# Fitting a minibinder to a FAM69 kinase domain

The surface this binder covers, on a FAM69 protein-kinase domain-containing protein from Euteleostomi, is largely helical and mixes hydrophobic side chains with polar ones. A 69-residue minibinder lays two helices across it. All structures and binding effects here come from computer models, not measurements.

Target sequence: MIQLLQTSWEDRFHICFSLVQLLHYLAHSPLGSVTLLDFRPRQFVIVDGELKVTDLDDASNEETFCTSNRDCFMEFPARNFTLPCSVDGKCQSMNEKRNLYNAYRFFFTYLLPHSAPSSLKPLLDVIVNATGKNIQGIFLYQASKNLHDSAL

Starting binder: MSMDKKVLRQLKPMLSQVEKEISDAEKNGDDEEEIENLKEIKNYVESAIKSSKKAIKEEEEAEGGSDSQ

Every mutation is in the binder. Each variant is compared with the parent sequence, the best design so far, which changes only when a variant outranks it.

## The helical contact face

Binder Val45 rests on target Val126. What follows from changing valine 45 to tryptophan?

Predicted binding is greatly reduced, and the binder has no reliable placement. The large indole probably cannot fit where valine sits.

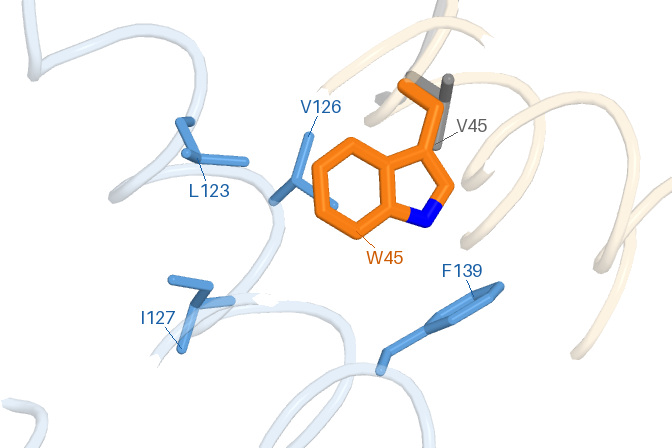
Valine 45 to tryptophan, overlaid on the parent's pose, with the old side chain gray, the new one orange, and target Leu123, Val126, Ile127 and Phe139 blue. Throughout, dashed lines are the polar contacts of just the one model drawn; the text follows the consensus of the predictions, so the two can differ.

Binder Asn37 lies against target Ile135. How does asparagine 37 to valine fare?

The variant ranks far lower, with no convincing bound arrangement. Despite the hydrophobic neighbor, this position may prefer a polar amide, or valine's β-branching may weaken the helix.

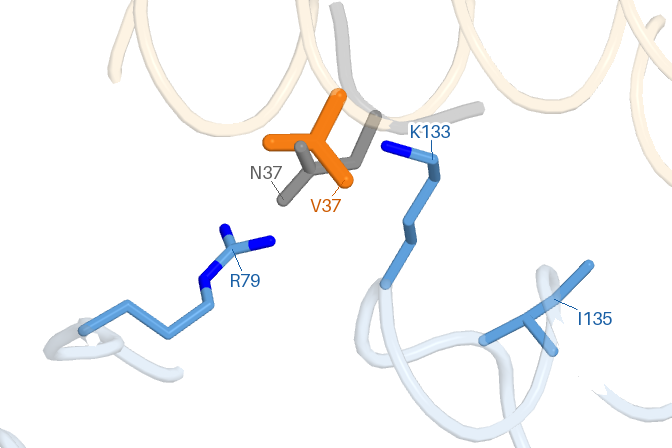
Asparagine 37 to valine, near target Arg79, Lys133 and Ile135.

What about alanine 48 to isoleucine, where the binder meets target Pro122?

This is expected to hurt badly, and the docking becomes uncertain. The chains may approach too closely here for much more than a methyl group.

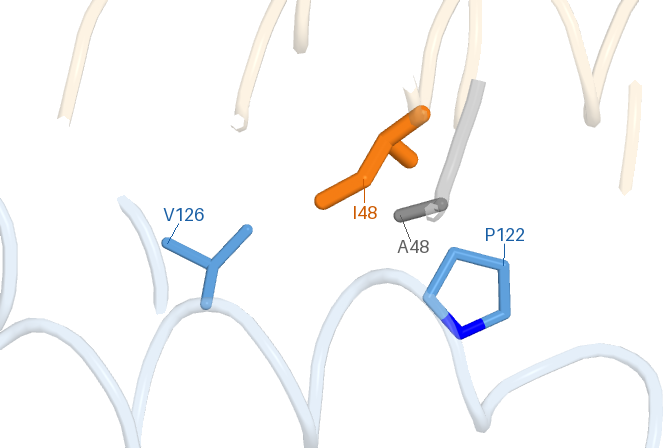
Alanine 48 to isoleucine, beside target Pro122 and Val126.

Binder Gln10 touches target Asn146 and hydrogen-bonds to it. What does glutamine 10 to tyrosine do?

Predicted binding is reduced, and no dependable complex emerges. A bulky, rigid ring may fit poorly in the space glutamine occupies.

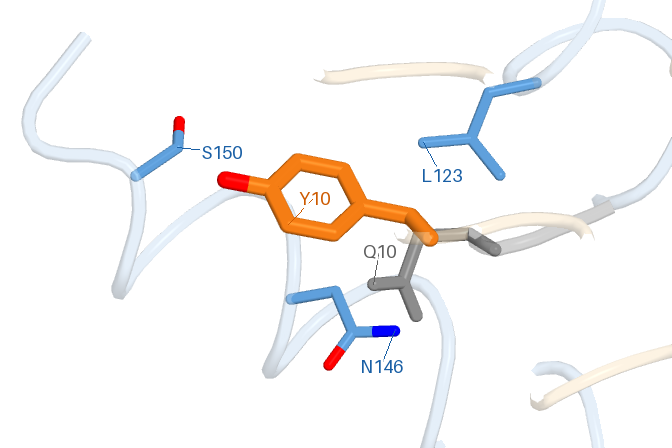
Glutamine 10 to tyrosine, with target Leu123, Asn146 and Ser150.

Binder Glu33 only grazes target Thr82. Does glutamate 33 to glutamine matter?

Predicted binding is essentially unchanged, so the parent sequence stays. Gln33 brushes target Pro84, and binder Tyr44 loses its hydrogen bond to target Asn129. Neither that bond nor the glutamate's charge appears decisive.

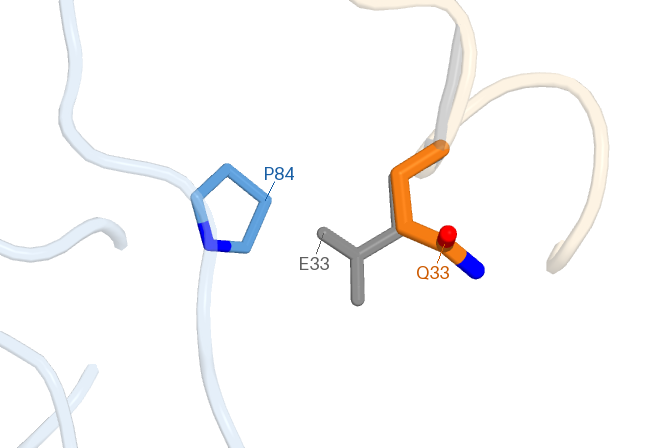
Glutamate 33 to glutamine near target Pro84, with the parent overlaid on the new pose.

Binder Leu11 leans on target Leu123. What is the effect of leucine 11 to alanine?

The variant ranks much lower and cannot be placed with confidence. Shortening the side chain probably leaves a gap in the hydrophobic packing.

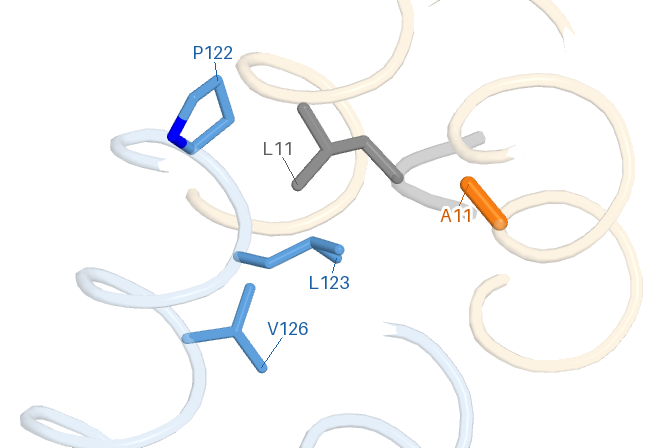
Leucine 11 to alanine, facing target Pro122, Leu123 and Val126.

Binder Asn37 touches target Ile135, while binder Ile41 meets target Ala130, Ile135 and Phe139. What happens with asparagine 37 to aspartate plus isoleucine 41 to threonine?

Together they are expected to hurt severely, leaving the bound position unresolved. Added charge or lost hydrophobic surface could be responsible, but the pair cannot distinguish them.

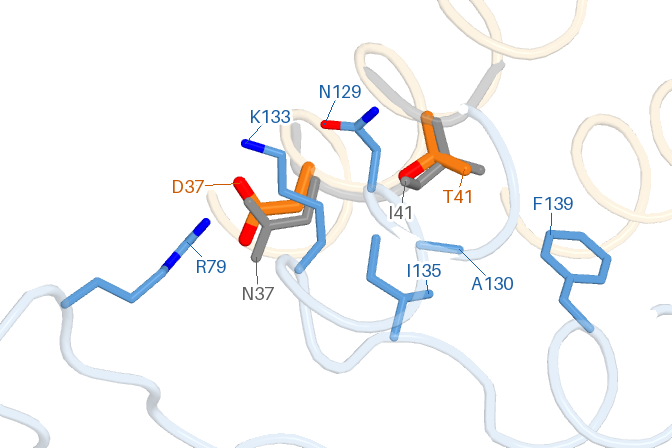
Asparagine 37 to aspartate and isoleucine 41 to threonine, overlaid on the parent's pose near target Ala130, Ile135 and Phe139.

Returning to the contact with target Leu123, how does leucine 11 to phenylalanine compare?

Predicted binding drops sharply, with no trustworthy docking. Since alanine also fares badly, the site seems to need leucine's size and shape.

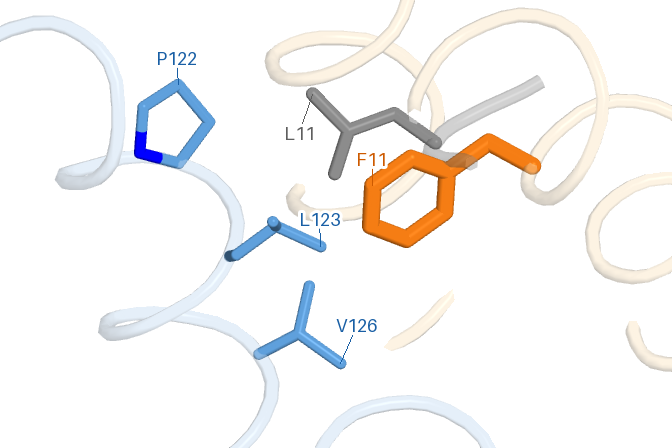
Leucine 11 to phenylalanine, facing target Pro122, Leu123 and Val126.

Binder Asp4 contacts target Ser119, and binder Glu34 just reaches target Lys97. What comes of aspartate 4 to tyrosine with glutamate 34 to phenylalanine?

This variant ranks lower, and its contacts are uncertain. Either ring might be awkward to accommodate, or either lost charge might matter.

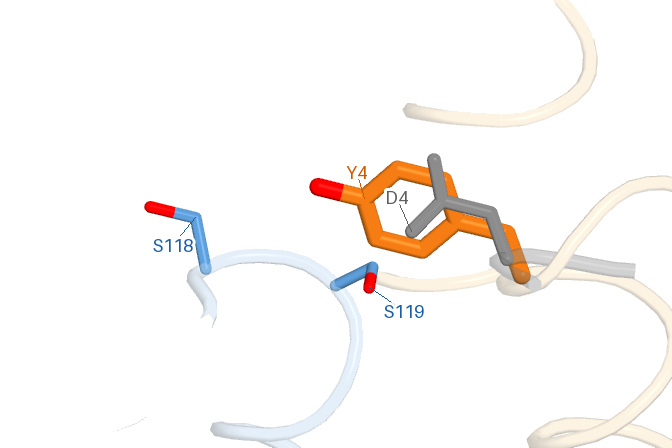
Aspartate 4 to tyrosine, beside target Ser118 and Ser119.

How does asparagine 37 to isoleucine fare at the contact with target Ile135?

It is expected to hurt, though less than valine, and again no clear pose forms. Both replacements are nonpolar and β-branched, so either property could be the problem.

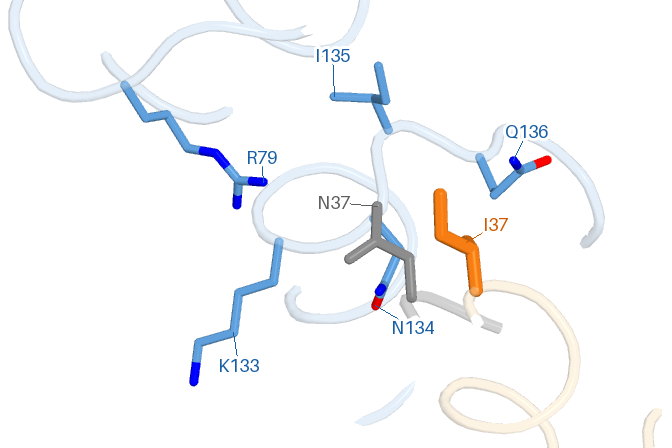
Asparagine 37 to isoleucine, near target Arg79, Lys133 and Ile135.

What if asparagine 37 to aspartate, beside target Ile135, accompanies alanine 48 to glutamine, against target Pro122?

Predicted binding is much reduced, without a credible complex. Crowding at position 48 would agree with the isoleucine result there, although the aspartate could also contribute.

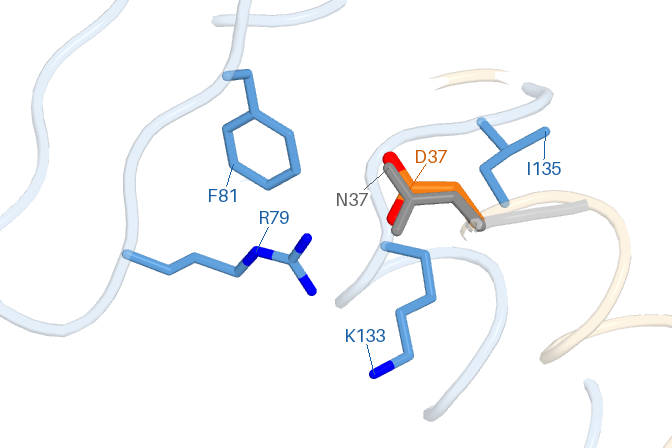
Asparagine 37 to aspartate, overlaid on the parent's pose near target Arg79, Phe81, Lys133 and Ile135.

## The connecting loop and the first helix

Binder Asp31, in the loop between the helices, makes no consistent target contact. What does aspartate 31 to proline do?

Predicted binding is greatly improved, and this variant becomes the parent sequence. Pro31 nestles against target Asn69, Thr82, Leu83 and Pro84, while binder Asp30 also gains contact with that target proline. The new ring likely both stiffens the loop and supplies a compact nonpolar surface.

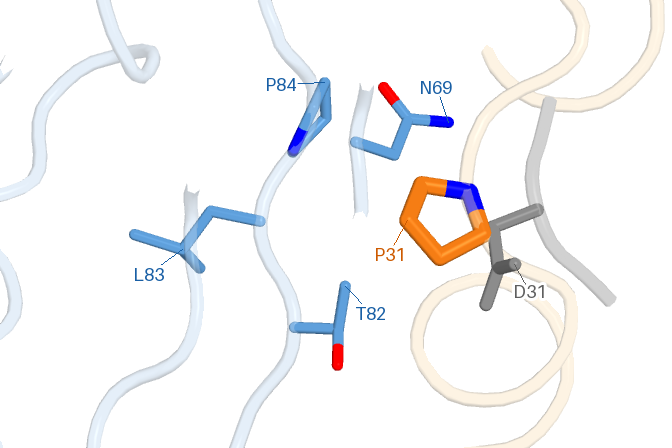
Aspartate 31 to proline, with target Asn69, Thr82, Leu83 and Pro84.

In this parent sequence, Gln10 touches target Leu123 and Asn146, hydrogen-bonding to the latter. What follows from glutamine 10 to isoleucine?

The variant ranks higher, and the mutation is carried forward. Ile10 keeps both neighbors and adds target Leu147, although binder Gln17 and Val18 lose contact with target Ile138 and Phe139, respectively. Hydrophobic packing without tyrosine's bulk apparently outweighs the lost hydrogen bond.

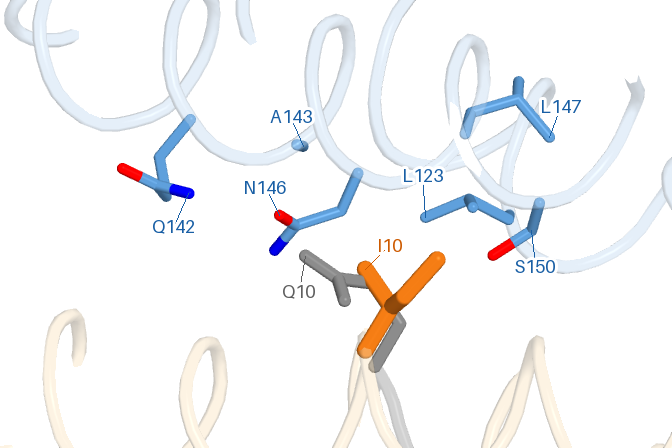
Glutamine 10 to isoleucine, among target Leu123, Asn146 and Leu147.

Binder Val7 sits on target Leu120, and binder Pro31 on the patch around target Pro84. How does valine 7 to phenylalanine with proline 31 to methionine fare?

The pair is expected to hurt greatly, and the binder finds no settled position. Crowding at position 7, a looser loop, or both could explain it.

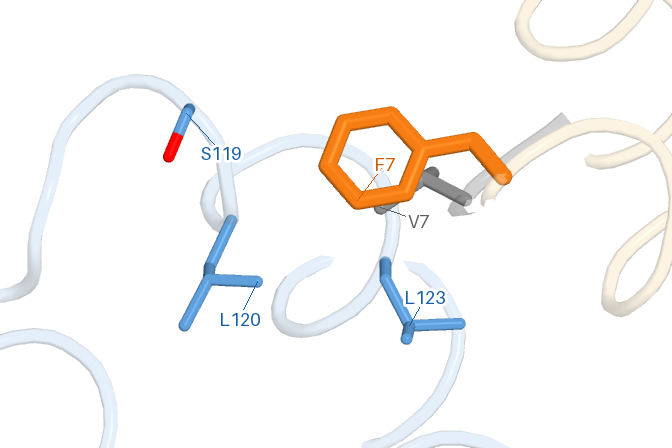
Valine 7 to phenylalanine, near target Ser119, Leu120 and Leu123.

Binder Met14 lies among target Leu123, Val126, Phe139 and Ala143. What is the effect of methionine 14 to glutamate?

Predicted binding falls steeply, and no reliable interface remains. Burying a carboxylate among nonpolar groups would strip away its water without offering a compensating partner.

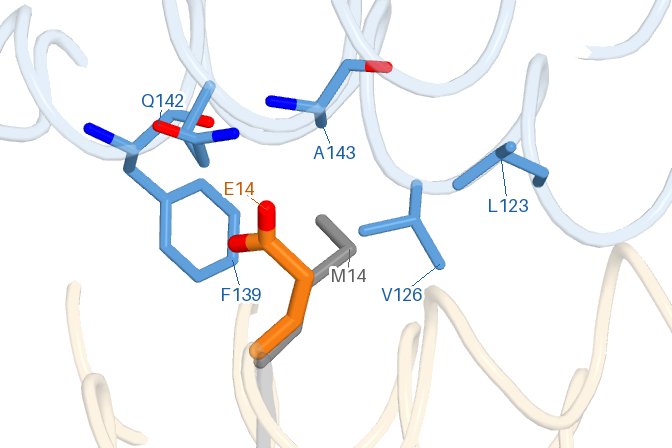
Methionine 14 to glutamate, overlaid on the parent's pose among target Leu123, Val126, Phe139 and Ala143.

Binder Pro31 contacts target Asn69, Thr82, Leu83 and Pro84. What does proline 31 to threonine do on its own?

This variant ranks lower. Thr31 merely skims target Asn69, binder Asp30 and Glu34 leave target Pro84, and the salt bridge from Glu34 to target Lys97 disappears. These wider losses suggest that proline positions its neighbors too.

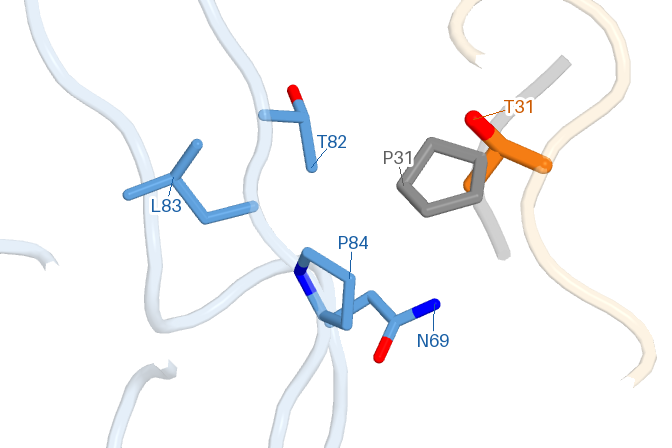
Proline 31 to threonine, with target Asn69, Thr82, Leu83 and Pro84.

## Along the binder's helices

Binder Asp4 meets target Ser119, while binder Ile10 meets target Leu123, Asn146 and Leu147. What comes of aspartate 4 to glutamine plus isoleucine 10 to threonine?

Predicted binding is strongly reduced. Gln4 still touches target Ser119, while Thr10 loses only target Leu147. That modest change does not fully explain the drop, and neither mutation is tested alone.

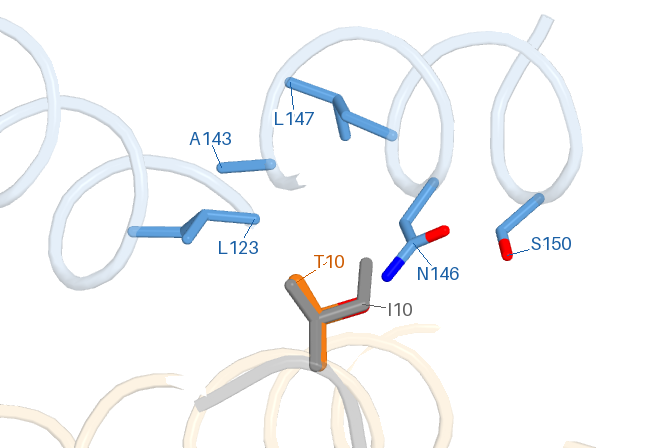
Isoleucine 10 to threonine, among target Leu123, Asn146 and Leu147.

Binder Gln17 touches target Phe139, while binder Glu34 touches target Pro84 and forms a salt bridge with target Lys97. How does glutamine 17 to methionine with glutamate 34 to methionine compare?

The pair is expected to help, and both mutations are kept. Met17 spans target Ile138, Phe139 and Gln142, while Met34 retains target Pro84 without the salt bridge. Binder Leu38 and Ile41 lose contact with target Ile135 and Phe139, respectively. Flexible nonpolar side chains may offset these losses, but neither mutation can take sole credit.

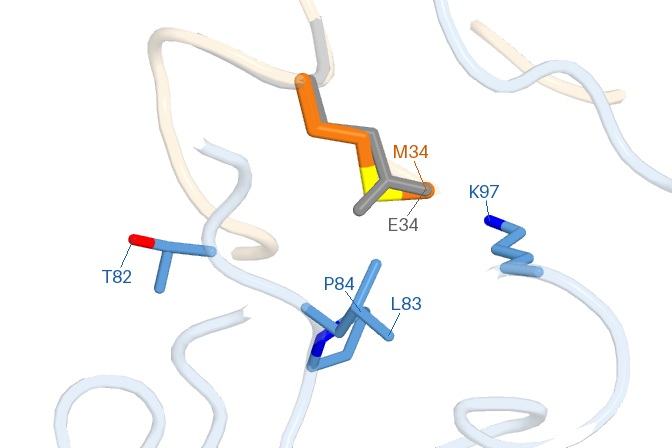
Glutamate 34 to methionine, near target Thr82, Leu83, Pro84 and Lys97.

## The whole interface

The best design carries Ile10, Met17, Pro31 and Met34. It ranks far higher than the starting binder, and its interface is confidently predicted.

Final binder: MSMDKKVLRILKPMLSMVEKEISDAEKNGDPEEMIENLKEIKNYVESAIKSSKKAIKEEEEAEGGSDSQ

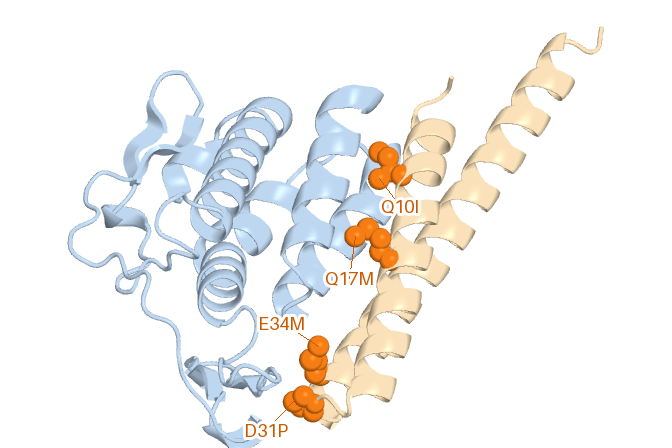
The final complex, with the target pale blue, the binder pale orange, and side chains that differ from the start as orange spheres.

Along the binder's first helix, the predictions favor medium-sized nonpolar side chains: Val7, Ile10, Leu11 and Met14 cover the target surface around Leu120, Leu123 and Phe139. In the loop, they favor proline at position 31, facing target Asn69 and Thr82 through Pro84. Methionines at binder positions 17 and 34 are favored as a pair.

On the second helix, they support keeping polar Asn37, compact Val45, small Ala48 and, less certainly, hydrophobic Ile41. They argue against aromatic rings at binder positions 10, 11 and 45, truncation at 11, negative charge at 14, β-branched hydrophobic residues at 37 and extra bulk at 48.